The target is a carrier domain-containing protein from Cyanophyceae.

Target sequence: MIVKKNQNIGQQIRQFILEEFPQANERSLGENETFLGSDIVDSLGIVKLMTFVETEFGITVEDEDLQPENFQSIASLSEFVKTKLAQK

Starting nanobody, numbered sequentially along the chain: QLQLQESGPGLVKPSETLSLTCTVSGGSGKLWALLWGWIRQPPGKGLEWIGHINALGLTYYEPSLENRVTISVDTSKNQFSLKLSSVTAADTAVYYCARLDALTGVEHRGQGTLVTVSS

The two are predicted to dock like this:
């Protein structure tokens, strides 16, 4: 069982995004800046992001969680992960 | 087994809206990993990508069609749809719905349905 402290969640997500999506690094993507529906994260990028979130934080993204507001920014995704971890 | 079945009118009048539905049955996988799209083949021409929608409801369309196309999903019915407005004879084609993989392209395609735009 892996338990993650929520104080590092946003930094881990940011690090993954900047490493995986060079356009995000080039633009200095902000904490609340929307990366969905842009050329920063395309359809393949969504698969990579969801895979990272599940494996790194030990959570399961359920069909019911697939609301855009959960995944729009580093901040929103961080809050989503914190919520899922609290439910474990 | 994944099955994709197109349905809708085979004849559409010029200037009207082409409307098709794809019913999805079978198959497995994580919903967020899947893309659902529409492709067409005009007579004597190659396949043309129209657009797709992902599990978050984000849509991506061929730029030349963007102003006329809408793709939507009804998860309660396991269906997704295509609406293409203001059609002309140039929109006559065999239309296919498809499950797409972001890495490899078309993963699975329906049988196709001919839509003719004619008076």
């Amino acid at each position: 069982m892996i338990v993650k402290k929520n104080q590092n969640i946003g930094q881990q997500i940011r690090q993954f995004i900047l490493e995986e999506f060079p356009q995000a690094n080039e633009r200095s993507l902000g904490e609340n800046e929307t990366f969905l529906g842009s050329d920063i994260v395309d359809s393949l990028g969504i698969v990579k992001l969801m895979t990272f979130v599940e494996t790194e934080f030990g959570i399961t993204v359920e069909d019911e969680d697939l609301q855009p507001e959960n995944f729009q920014s580093i901040a929103s995704l961080s809050e989503f992960v914190k919520t899922k971890l609290a439910q474990k | 087994q994944l099955q994709l079945q197109e349905s809708g009118p085979g004849l559409v009048k010029p200037s009207e809206t082409l409307s098709l539905t794809c019913t999805v049955s079978g198959g497995s996988g994580k919903l967020w990993a899947l893309l659902w799209g529409w492709i067409r083949q005009p007579p004597g021409k190659g396949l043309e990508w129209i657009g797709h929608i992902n599990a978050l409801g984000l849509t991506y369309y061929e730029p030349s069609l963007e102003n006329r196309v809408t793709i939507s999903v009804d998860t309660s019915k396991n269906q997704f749809s295509l609406k293409l407005s203001s059609v002309t004879a140039a929109d006559t084609a065999v239309y296919y719905c498809a499950r797409l993989d972001a890495l490899t392209g078309v993963e699975h395609r329906g049988q196709g349905t001919l839509v003719t735009v004619s008076s």

All structures and binding effects described here are inferred by computation rather than measured.

The first step is Leu103→Asp in the nanobody's CDR3, where the leucine only grazes target Leu44. Computed binding goes down sharply, and the edit is dropped. The variant cannot be placed reliably on the target. A likely reason is that a carboxylate sheds water poorly beside a hydrophobic side chain.

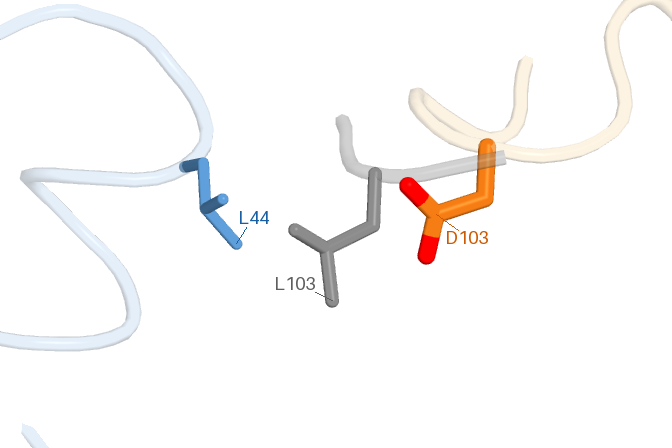
Leu103→Asp beside target Leu44, with the old side chain in gray, the new one in orange and the target in blue. These views use one predicted model apiece and draw its polar contacts as dashes; the text counts only contacts that most of the models share.

Leu103→His changes the same residue at the edge of target Leu44. This is predicted to be harmful, though less so than aspartate. Again no dependable pose emerges, but the two results suggest that this spot dislikes polarity, and negative charge especially.

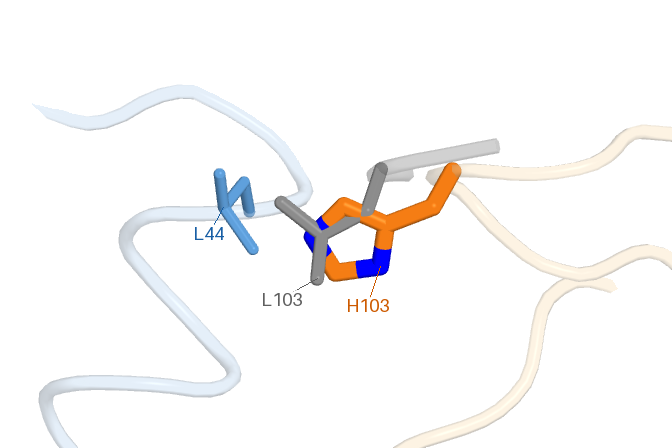
Leu103→His next to target Leu44.

Ala33→Leu/Asn54→Trp enlarges a CDR1 residue that brushes target Val47 and a CDR2 residue that brushes target Ile46. Predicted affinity is much lower, so the parent sequence stands. With no trustworthy pose, crowding against the target helix is only a guess, and either edit could be responsible.

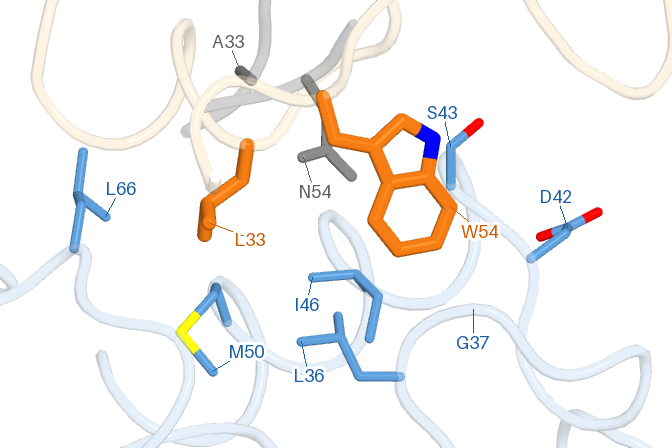
Ala33→Leu/Asn54→Trp with target residues including Ser43, Ile46 and Met50.

Next comes Ala102→Tyr/Val106→Thr in CDR3. The alanine lightly touches target Ser43 and Leu44, while the valine has no lasting contact. Computed binding goes up, and both edits enter the parent sequence. Tyr102 lies against target Leu44 and Val47, and Thr106 stays off the interface. Elsewhere, the backbone of binder Leu31 gains a hydrogen bond to target Asp63, and binder Asn54 settles against target Ser43, bonding to its backbone. Covering more hydrophobic surface may help, but neither edit is tested alone.

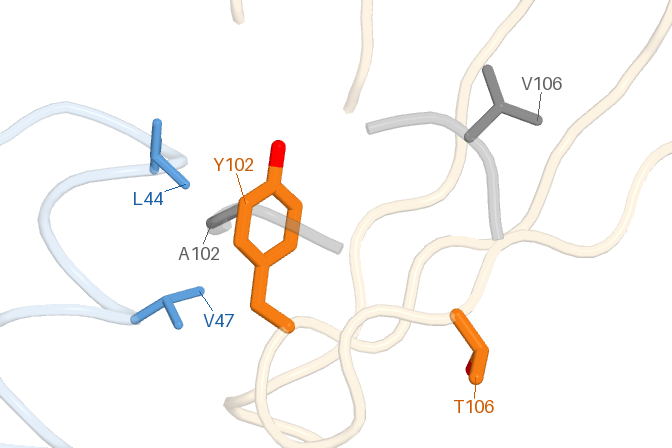
Ala102→Tyr/Val106→Thr with target Leu44 and Val47, the old binder overlaid on the new pose.

Lys30→Asp/His52→Gln alters two polar contacts: the CDR1 lysine's salt bridge to target Glu54 and the CDR2 histidine's hydrogen bond to target Ser43. The variant is expected to be a much weaker binder. It has no reliable pose. Placing an acid near target Glu54 and Asp63 plausibly turns attraction into repulsion, although losing the histidine may matter too.

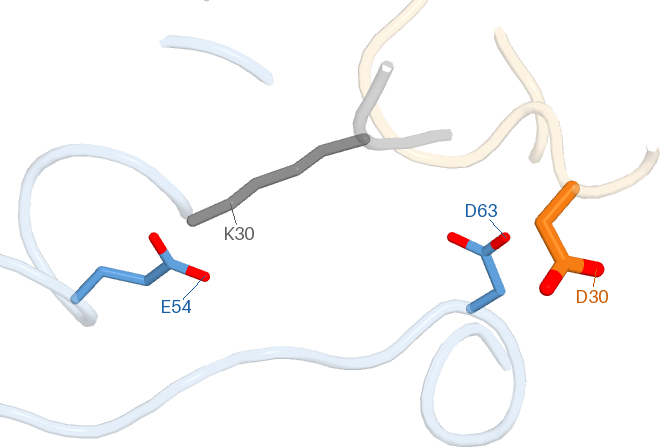
Lys30→Asp with target Glu54 and Asp63, the variant overlaid on the earlier pose.

The following step is Trp32→Tyr/Ala33→Arg in CDR1. The tryptophan spreads over target Val47, Met50, Thr51, Glu54, Val61 and Leu66 and hydrogen-bonds to the Val61 backbone, while the alanine just reaches Val47. The pair is inferior by the score. Tyr32 hydrogen-bonds to target Glu54 but gives up Val47, Thr51 and the backbone bond, and Arg33 still only skims Val47. The smaller ring probably covers this patch less well, though the arginine may share the cost.

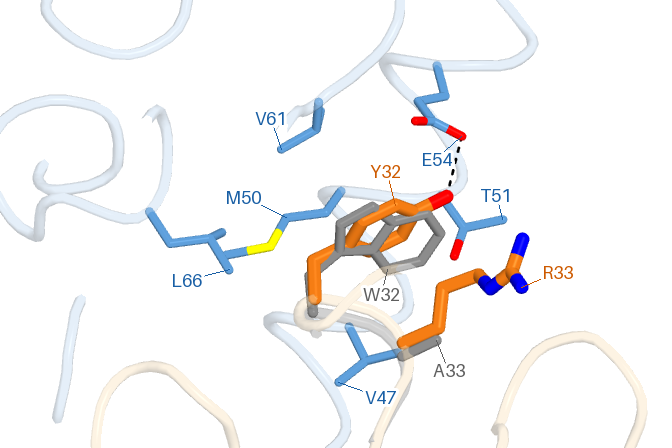
Trp32→Tyr/Ala33→Arg among target Val47, Met50, Thr51, Glu54, Val61 and Leu66.

Trp32→Val/His52→Ser shrinks both that broadly contacting tryptophan and the histidine bonded to target Ser43. Computed binding goes down a long way. Val32 reaches only target Met50 and Leu66, Ser52 holds no steady contact, and binder Leu31 loses its backbone bond to target Asp63. Both replacements seem too short to do their predecessors' jobs.

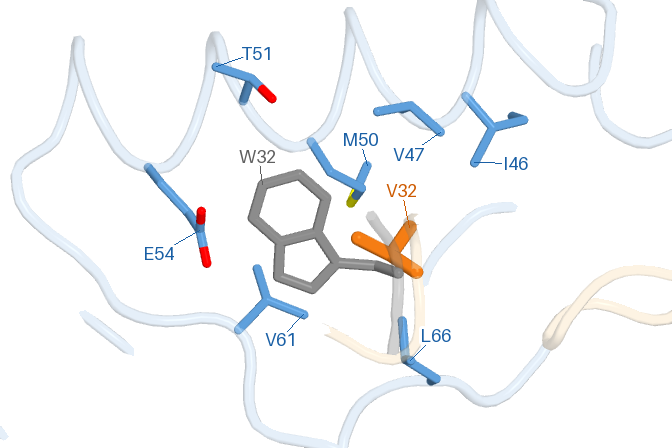
Trp32→Val with target residues including Val47, Met50, Val61 and Leu66.

Trp32→Asp changes only the indole that spans the target from Val47 to Leu66. It is predicted to be very harmful, and the parent sequence keeps its tryptophan. No convincing pose is found. Presumably a small acid cannot cover this mostly nonpolar patch and is also repelled by target Glu54.

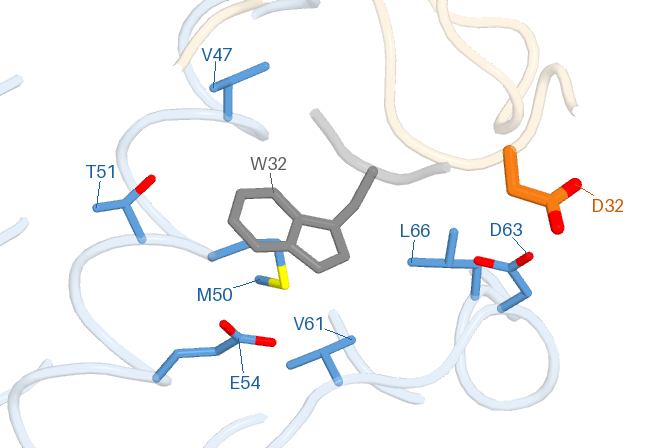
Trp32→Asp overlaid on the earlier pose, with target residues including Met50, Glu54 and Leu66.

In Leu31→His/Tyr102→Ala, the CDR1 leucine starts out against target Asp63 and Leu66, its backbone bonded to Asp63, and the tyrosine covers target Leu44 and Val47. Predicted affinity is higher, making this the new parent sequence. His31 keeps both neighbours without the backbone bond, while the restored Ala102 and binder Leu103 both rest on target Val47. Histidine may suit a partly acidic site better than leucine does, though the edits are not separated. Evidently the tyrosine is dispensable in this setting.

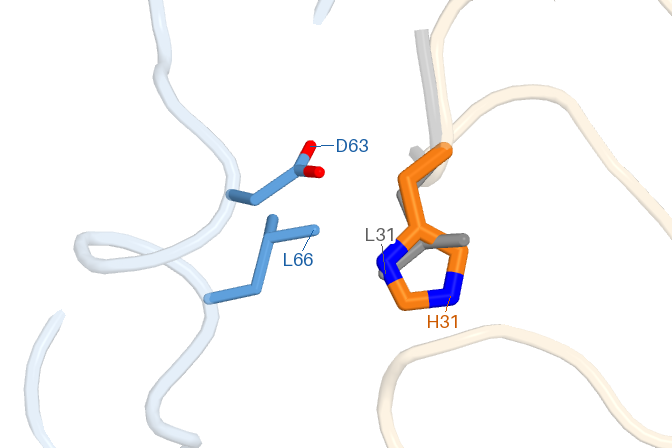
Leu31→His beside target Asp63 and Leu66.

Ala33→Arg is now tried alone, replacing the methyl group that grazes target Val47. The result is expected to be a weaker binder and is set aside. Arginine adds no real contact, binder Lys30 leaves its salt bridge with target Glu54 for Asp63 and Leu66, and binder His31 loses its hold on those two. The long side chain appears to disturb the arrangement of CDR1.

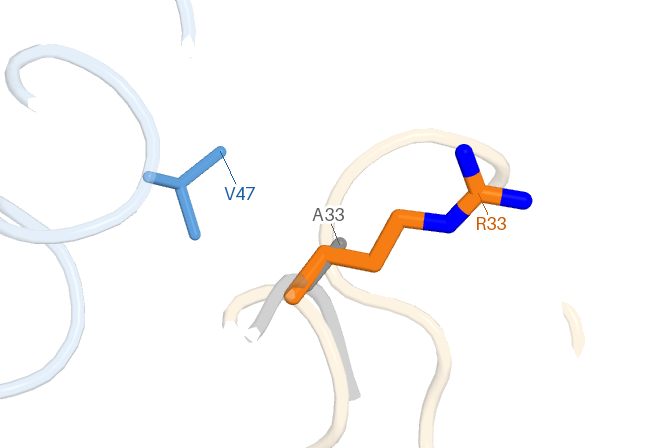
Ala33→Arg near target Val47.

Asn54→Asp/Tyr60→Ile edits CDR2 around target Ser43. The asparagine leans on that serine and bonds to its backbone, whereas the tyrosine hardly reaches it. Computed binding goes down. Asp54 still hydrogen-bonds to the serine and Ile60 stays marginal, but binder His52 loses its own bond there. Binder Leu35 and Leu56 also part from target Leu44 and Pro68, respectively. The new charge may unsettle the local hydrogen bonds, though the isoleucine's share is unknown.

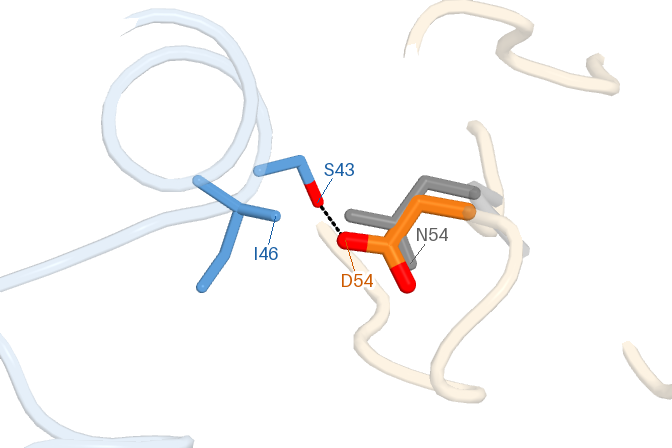
Asn54→Asp with target Ser43 and Ile46.

Leu35→Pro/Leu103→Ile replaces a CDR1 leucine touching target Leu44 and the CDR3 leucine touching target Val47. By the score, this is far inferior. The pose shifts: Pro35 meets target Ser43 and Leu44, Ile103 has no stable partner, binder His31 loses its contacts and binder Trp32 leaves target Val47. New contacts from binder Lys30, Ala33 and Leu34 do not compensate. Proline may distort the backbone, or the branching of isoleucine may fit poorly.

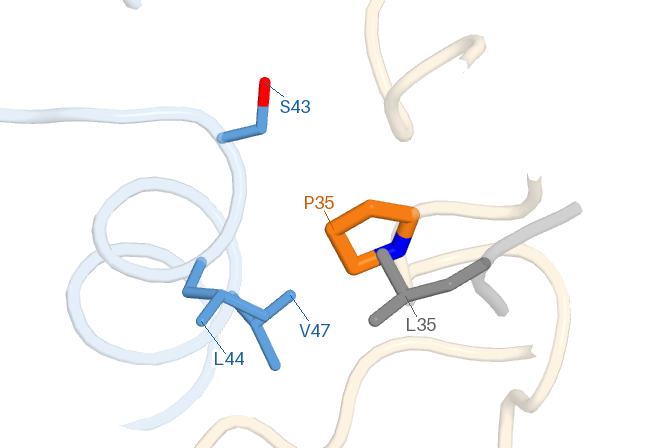
Leu35→Pro with target Ser43, Leu44 and Val47.

Gly105→Asp adds a side chain at a CDR3 position with no persistent target contact. The edit is predicted to be helpful and joins the parent sequence. Asp105 also stays clear of the target, but contacts rearrange around target Ser43. Binder Leu35 moves there from target Leu44, binder His52 nestles against it, and binder Asn54 trades its packing and backbone bond for a hydrogen bond to the serine's side chain. These exchanges do not clearly explain the gain, though replacing glycine might steady the loop.

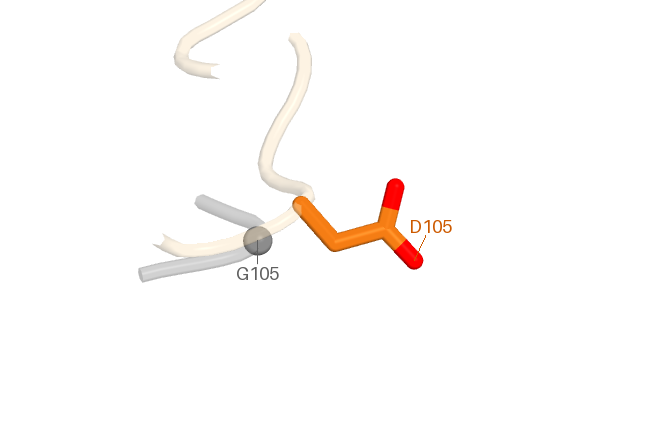
Gly105→Asp, with no target residue near enough to draw.

Leu56→Asn/Ala102→Met changes the CDR2 leucine surrounded by target Leu36, Ile46, Met50, Leu66, Gln67 and Phe71, along with the alanine on target Val47. Predicted affinity is far lower. The pose becomes uncertain. An amide would probably find few hydrogen-bond partners in so greasy a pocket, and methionine could add crowding.

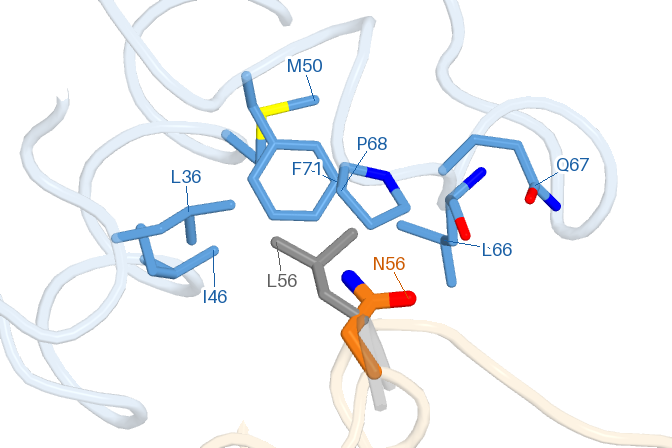
Leu56→Asn among target residues including Leu36, Ile46, Met50, Leu66 and Phe71.

His52→Asp/Leu56→Tyr swaps the same pocket leucine and the histidine that touches and bonds to target Ser43. This combination is predicted to be strongly harmful. Asp52 keeps a hydrogen bond to the serine, but Tyr56 contacts only target Ile46, Leu66 and Phe71. Binder Trp32 loses target Thr51 and a hydrogen bond to Glu54, and binder Asn54 loses its bond to the serine. The phenol may be the wrong shape for the pocket, with the acid a possible further cost.

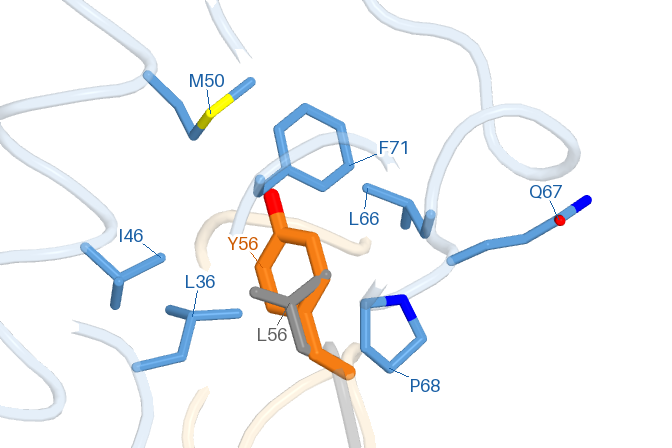
Leu56→Tyr among target residues including Ile46, Met50, Leu66 and Phe71.

Leu35→Phe/Tyr60→Glu replaces a leucine resting on target Ser43 and a tyrosine now resting on target Asp42. Computed binding goes down, leaving the parent sequence unchanged. Phe35 extends over target Ser43, Leu44 and Val47, and Glu60 bonds to the Ser43 backbone but sits close to the negative Asp42. Binder His52 and Asn54 each lose an interaction with the serine, and binder Leu56 loses target Leu36. Repulsion and displaced neighbours probably outweigh the added contacts.

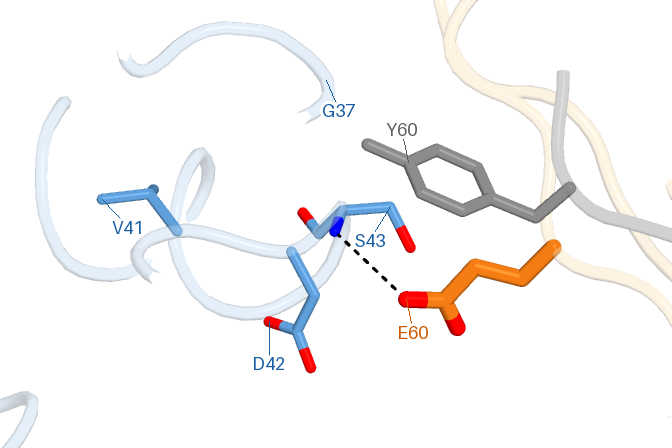
Tyr60→Glu with target Gly37, Val41, Asp42 and Ser43.

The best design overall carries Leu31→His/Gly105→Asp/Val106→Thr. Its interface is modelled with confidence, and it is expected to be a much stronger binder than the starting nanobody.

Final sequence: QLQLQESGPGLVKPSETLSLTCTVSGGSGKHWALLWGWIRQPPGKGLEWIGHINALGLTYYEPSLENRVTISVDTSKNQFSLKLSSVTAADTAVYYCARLDALTDTEHRGQGTLVTVSS

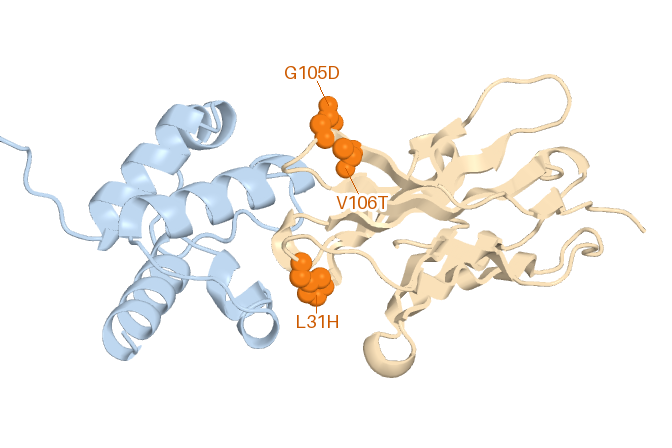
The final complex, with the target in pale blue, the binder in pale orange and side chains that differ from the start as orange spheres.

For this target, the predictions favor two hydrophobic anchors on the binder: a broad indole at position 32, across target Val47, Met50, Val61 and Leu66, and a leucine at 56, in the pocket lined by target Leu36, Ile46 and Phe71. Binder Leu58 extends the nonpolar cover over target Leu36, as binder Ala102 and Leu103 do over target Val47. Around the rim, they favor Lys30 opposite target Glu54, His31 beside target Asp63, an uncharged Tyr60 against target Asp42, and His52 and Asn54 hydrogen-bonding to target Ser43 with Leu35 alongside.

The modelled results argue against shrinking the anchors or making them polar, against bulk at binder position 33 and, less certainly, against proline at 35. Every variant that puts a new acid at the interface fares worse, although several carry a second edit. The one acid predicted to help, Asp105, sits off the contact surface.